# Fitting a nanobody to the helices and strands of a plant reductase

Burying a polar surface costs water, and a binder has to repay that cost with well-placed hydrogen bonds and close packing. That is the problem at this site on a short-chain dehydrogenase/reductase from Pentapetalae, where polar side chains and exposed backbone mingle with hydrophobic patches. The target sequence may be just one domain of the protein.

Target: MWWFERNDLSGFSASSTAEQVTEGIDGSGLTAIVTGASSGIGFETARVLALRGVHVVMAVRNIAAGNEVQGTIIKENPCAKVNAMELDLSSIASVRKFATEFNSSGLPLNILM

Starting nanobody: EVQLVESGGGVVQPGGSLRLSCVASRITRPILQMAWYRQTPGNQRDWLATINLGGSPNYADSVKGRFTVSRDNAKNTVYLQMNSLRPEDTALYYCRDITRDYWGQGTLVTVSS

The two are predicted to dock like this:
Amino acid sequence: MWWFERNDLSGFSASSTAEQVTEGIDGSGLTAIVTGASSGIGFETARVLALRGVHVVMAVRNIAAGNEVQGTIIKENPCAKVNAMELDLSSIASVRKFATEFNSSGLPLNILM
Amino acid sequence: EVQLVESGGGVVQPGGSLRLSCVASRITRPILQMAWYRQTPGNQRDWLATINLGGSPNYADSVKGRFTVSRDNAKNTVYLQMNSLRPEDTALYYCRDITRDYWGQGTLVTVSS
Repeated sequence: MWWFERNDLSGFSASSTAEQVTEGIDGSGLTAIVTGASSGIGFETARVLALRGVHVVMAVRNIAAGNEVQGTIIKENPCAKVNAMELDLSSIASVRKFATEFNSSGLPLNILM
Repeated sequence: EVQLVESGGGVVQPGGSLRLSCVASRITRPILQMAWYRQTPGNQRDWLATINLGGSPNYADSVKGRFTVSRDNAKNTVYLQMNSLRPEDTALYYCRDITRDYWGQGTLVTVSS
């Protein structure tokens, strides 16, 4: 939401979007796990990292929502490398299952968000 | 290196059905997500469906209800069942290992009277 200001105000802070901040960065060969990726800041983080060539694993509690978000990203960017995986951070069993499945994929882990 | 080979394309009448297969070979680790795309000349590849390791599918709106993706992990094979085919479905169909960003060679589907 933009500030509602009178003219001459300096109150428009320079908030950089993730897209502006990462412009020109080549993330090819990197793999990121992004928690909370089905909405809000997590979604934007996943989308922008994928735009920059990063392989993004979206760690989500609701896998159906994660799959929907994955489809949205891939529809807009067909070359995006985005995968949804179920993760419930409140469950040690879920965390162990996630780690086992991720390790079995052979992907590196370069970024954890 | 994973190798993906699509098959099952051909010529079919409008309203007809085809079943595409994508066989993955040279696999040393499970493929977390497989996807189907299609491409017409001069256009980007369009995403159609994904299916995760557990068999949970996701579809683009344009094919939901007509196409069904499935996988047989023992055979390292992913299928695309295409029903109620239309001339607009004429395209080169690709499978993709999203995790490793590998593509098959494509199989041609022509829907024509």

Structures and binding changes alike are computed, with nothing measured at the bench. Numbering runs sequentially along each chain, without an antibody scheme. Every replacement is in the nanobody, and each variant is built on and compared with the baseline, the best design so far.

## L32K/T99I

L32 in CDR1 rests on target S105, while T99 in CDR3 touches target H55 and L107 and hydrogen-bonds to H55 through its backbone. In this variant, predicted recognition of the target is poorer. No reliable pose emerges, so the new charge and the lost hydroxyl are both suspects.

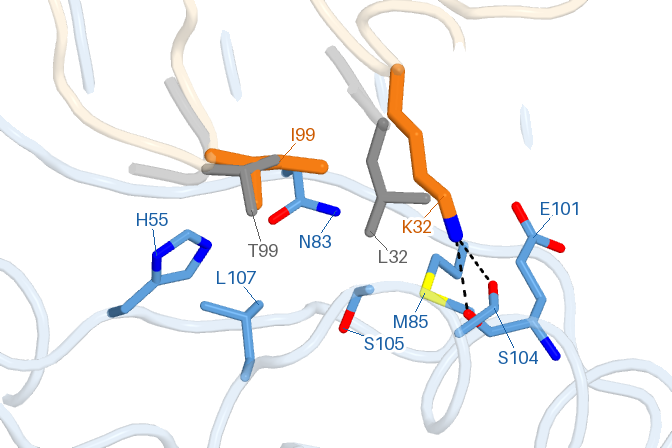
L32K/T99I near target H55, S105 and L107, with old side chains gray, new ones orange and target residues blue. Here and below, any dashes link polar atoms that lie close in one sampled model; the text counts only contacts that most of the models share.

## T50P/N52G

In CDR2, T50 grazes target Q70, and N52 grazes target I63 and N67. Swap in T50P/N52G and the nanobody is predicted to bind more weakly. Its placement is uncertain; proline and glycine may disturb the backbone supporting the loop.

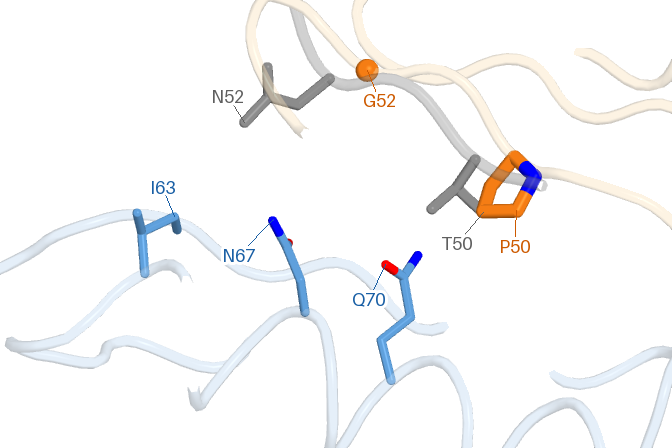
T50P/N52G beside target I63, N67 and Q70.

## N52L/R96H

N52 has little contact, but R96 in CDR3 hydrogen-bonds to the backbone of target P78, C79 and A80. The variant is predicted to perform worse than the baseline. There is no dependable pose, though histidine is probably too short to reproduce those bonds.

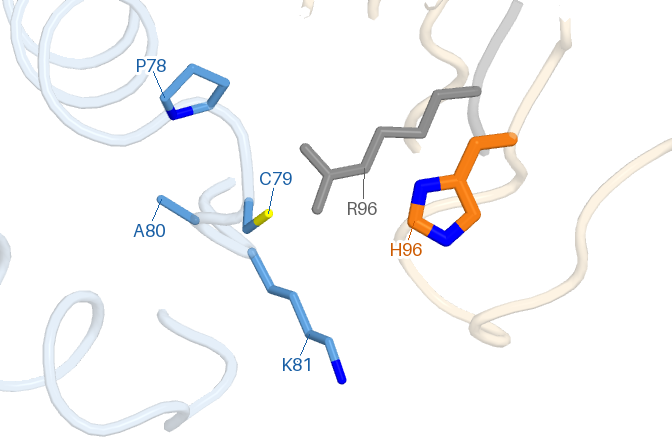
R96H beside target P78, C79 and A80.

## N52K/I98R

Lysine replaces the marginal N52, and arginine replaces I98, a CDR3 residue lying against target K81. Predicted recognition is poorer. The complex is unresolved, but added positive charge near that lysine could be unfavorable.

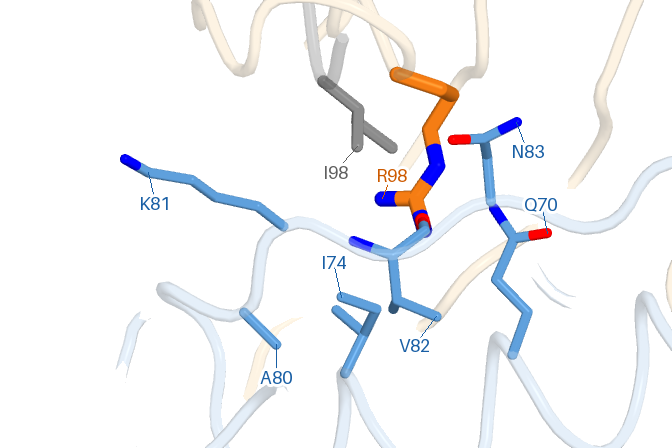
I98R near target K81, V82 and N83.

## Q33W/N58W

Q33 in CDR1 hydrogen-bonds to target Q70 and touches N83; N58 in CDR2 lies against target N67 and bonds to its backbone. With both tryptophans, the nanobody is a weaker predicted binder. No convincing pose shows which bulky ring, if either alone, is responsible.

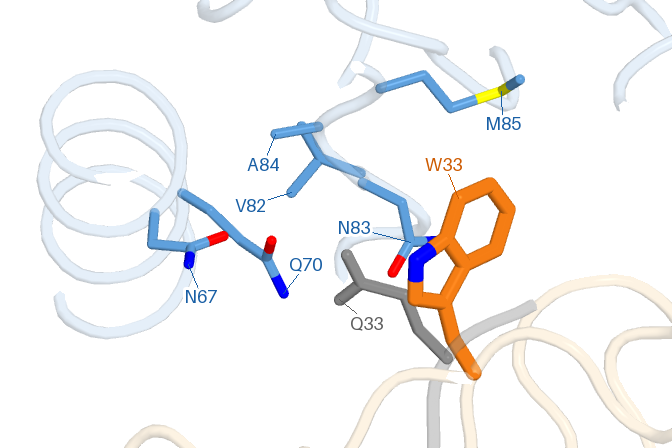
Q33W among target Q70, N83, A84 and M85.

## P30W/L32Y

P30 in CDR1 only brushes target S104, and L32 rests on target S105. This variant performs on par with the baseline in the prediction and is not kept. W30 covers target S104, Y32 reaches target M85, and framework W47 gains target K75. However, R29 loses its packing on target S104 and S105, and N58 on target N67, so gains and losses may cancel.

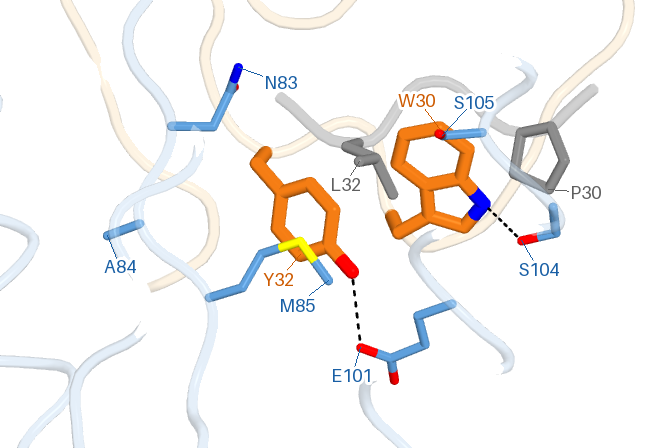
P30W/L32Y beside target M85, S104 and S105.

## L32R/I98V

These replacements alter the L32 contact with target S105 and the I98 contact with target K81. Computed recognition is poorer, with no trustworthy pose. Both variants with a positive charge at 32 have now lost ground, although neither isolates it.

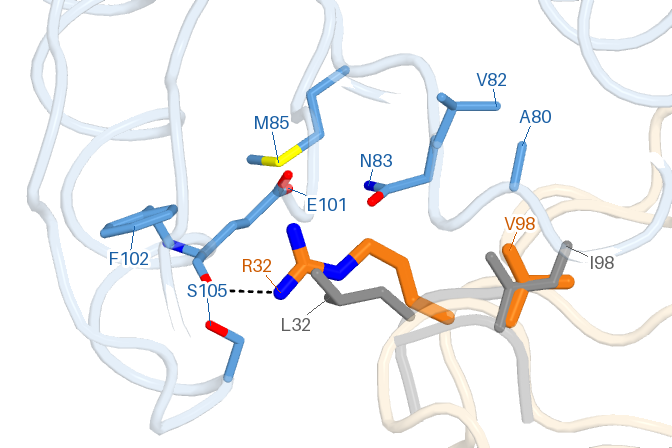
L32R/I98V near target N83, M85 and S105.

## I98E/T99D

Acids replace I98, against target K81, and T99, against target H55 and L107. The nanobody ends up a weaker predicted binder. Its pose is uncertain, but desolvating two carboxylates may cost more than the nearby lysine repays.

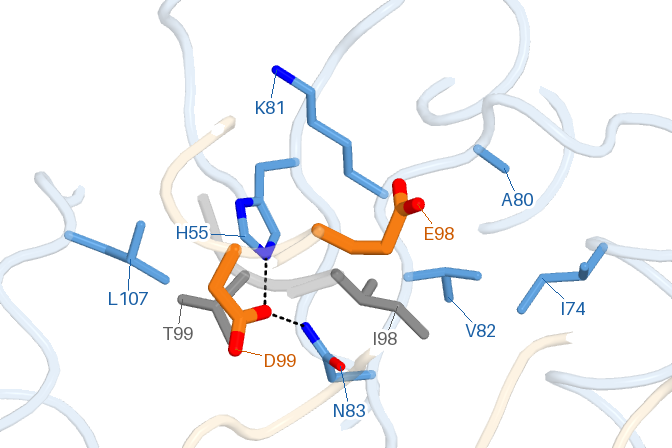
I98E/T99D near target H55, K81 and L107.

## S56D/R96L

S56 in CDR2 skims target N67, while R96 bonds to the target backbone from P78 to A80. Predicted performance is about level with the baseline, which stays. Leucine cannot make those side-chain bonds, and without a reliable pose the tie is unexplained.

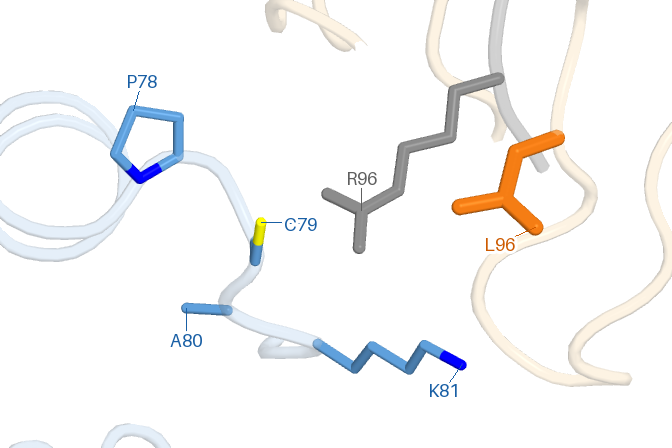
R96L beside target P78, C79 and A80.

## R29N/P30Q

R29 in CDR1 bonds to the backbone of target N103 and lies across S104, S105 and G106; P30 brushes target S104. Predicted recognition is better, and this becomes the baseline.

N29 keeps contact with target S105 and G106. Q30 packs against target S104 and forms a backbone-to-backbone hydrogen bond with it, while framework Y37 loses target I74. Removing proline frees a backbone NH, which plausibly suits this helix end, though either replacement could contribute.

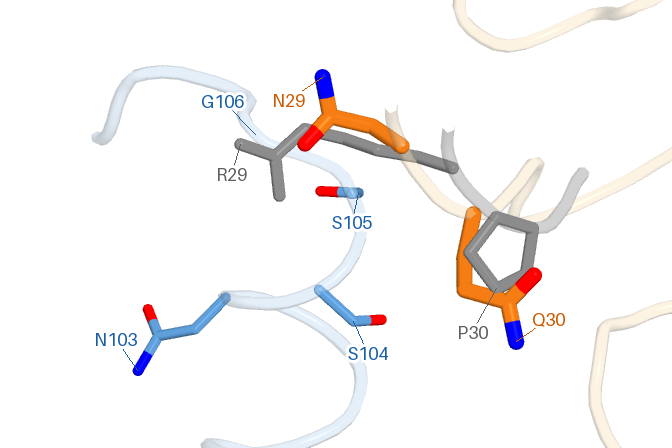
R29N/P30Q along target N103, S104, S105 and G106.

## Q33R/R96Y

Q33 starts out bonded to target Q70, and R96 to the target loop around C79. Swap in Q33R/R96Y and predicted binding is far weaker. No clear pose results; disturbing two polar anchors at once may be too much.

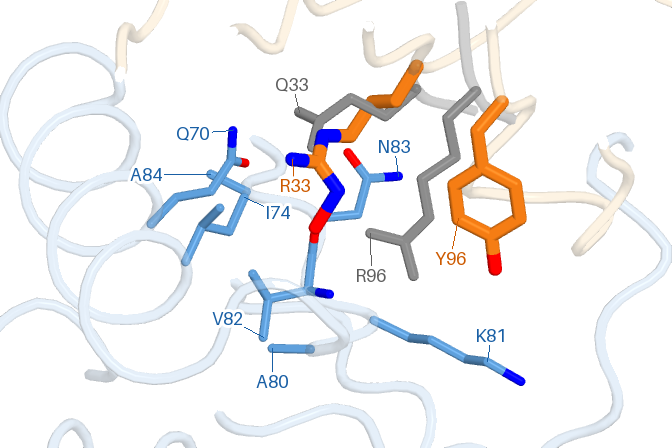
Q33R/R96Y near target Q70, I74 and K81.

## L32V/Q33W

In this baseline, L32 touches target M85 and S105, and Q33 engages target Q70 and N83. The variant is predicted to perform better and is carried forward.

The nanobody shifts. V32 keeps target S105, and W33 spreads over target H55, K81, V82, N83 and L107. L53 gains target M85 and S105, and N58 bonds to target Q70, while S56 loses its bond to target N67 and T99 its packing on H55. A broad indole probably suits these strands. Its different fate in Q33W/N58W could reflect the smaller neighbor, the retained N58 or the changed baseline.

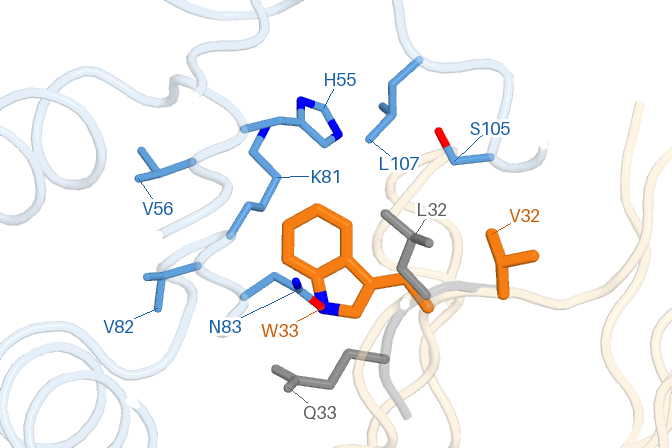
L32V/Q33W against target H55, K81, N83, S105 and L107.

## N52S/I98N

N52 now bonds to target Q70 and the A84 backbone and touches N83. I98 lies against target K81, with a backbone bond to target H55. In this variant, predicted recognition is poorer.

The pose moves again. S52 makes no steady contact, N98 bonds to target N83, and W33 trades target K81, V82 and L107 for V57 and M85. The new bonds apparently fail to offset what is lost.

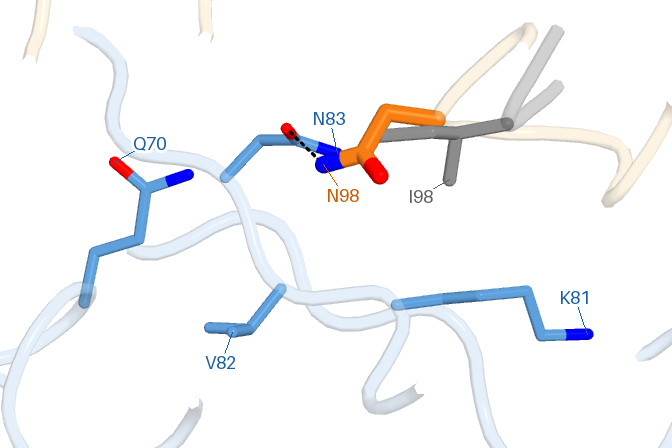
I98N beside target K81, V82 and N83.

## N58F/D101Y

N58 bonds to the target N67 backbone and to Q70, while D101 in CDR3 forms a salt bridge with target K81. Swap in both aromatics and predicted binding is far weaker, with no credible pose. Phenylalanine cannot supply the hydrogen bonds of an amide, and the salt bridge is removed too.

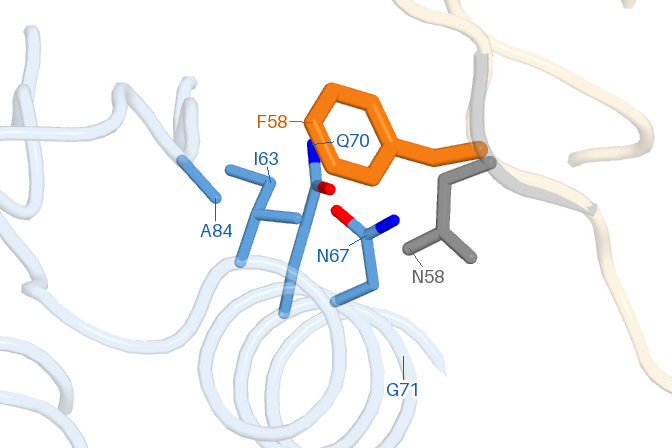
N58F, overlaid on the earlier design's pose, near target N67, Q70 and G71.

## R100H/D101Y

R100 in CDR3 has no steady target contact, and D101 pairs with target K81. This variant is predicted to perform far better and becomes the baseline.

In a shifted pose, H100 bonds to the target S105 backbone. Y101 packs against target H55 and K81 and bonds to N83. W33 leaves target H55, K81 and V82, while N29 and Q30 regain their hold around target S104 to G106. Tyrosine seems to take over surface that the tryptophan vacates, though the gain belongs to the pair. The salt bridge is evidently dispensable here, which casts suspicion on N58F in the preceding variant.

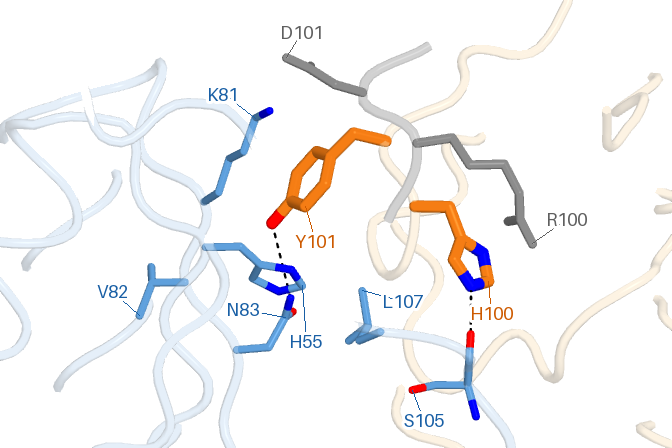
R100H/D101Y against target H55, K81, N83 and S105.

## V32I/T99L

V32 lightly touches target M85, E101 and S105, and T99 rests on target L107. Predicted recognition is far poorer. There is no secure pose to explain it, but the larger side chains may crowd this arrangement.

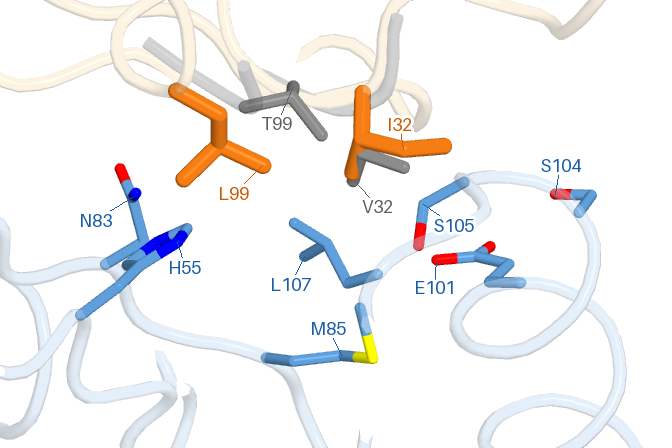
V32I/T99L, overlaid on the earlier design's pose, near target M85, S105 and L107.

## W33F/S56Q

W33 now covers target V57, N83, A84 and M85 and bonds to the A84 backbone; S56 grazes target I63 and N67. With W33F/S56Q, the nanobody is a far weaker predicted binder. The pose is unresolved. Phenylalanine is smaller and lacks the indole NH, a likely cost, though S56Q may share the blame.

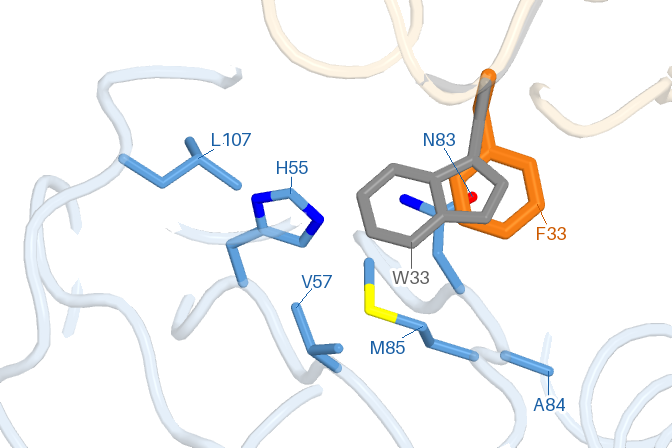
W33F, overlaid on the earlier design's pose, near target V57, N83, A84 and M85.

## What this target asks of a binder

The best design carries R29N/P30Q/L32V/Q33W/R100H/D101Y. It has a confidently modelled interface and is predicted to bind far better than the starting nanobody.

Final nanobody: EVQLVESGGGVVQPGGSLRLSCVASRITNQIVWMAWYRQTPGNQRDWLATINLGGSPNYADSVKGRFTVSRDNAKNTVYLQMNSLRPEDTALYYCRDITHYYWGQGTLVTVSS

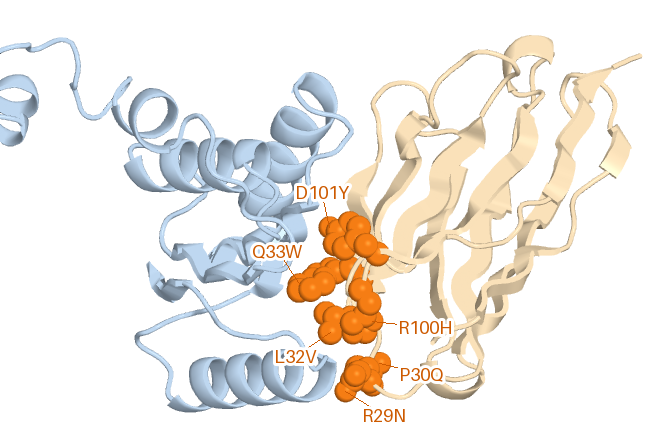
The whole final complex, with the target pale blue, the nanobody pale orange and side chains that differ from the start as orange spheres.

The predictions favor aromatics that can also hydrogen-bond on the target's strands: W33 over target V57 and N83 to M85, and Y101 over target H55, K81 and N83. Around target S104 to G106, they favor polar N29, Q30 and H100, the latter two bonding to target backbone. On the helix, the N58 amide engages target N67 and Q70, while framework W47 covers target G71 and I74. Compact V32 and T99 accompany these contacts, and the I98 backbone bonds to target N83.

The predictions argue against aromatics at 58, positive charge at 32, charge at 98, replacing N52 or T99, and shrinking W33. Because every replacement came with a partner, these cautions are firmer for the tested pairs than for any single residue.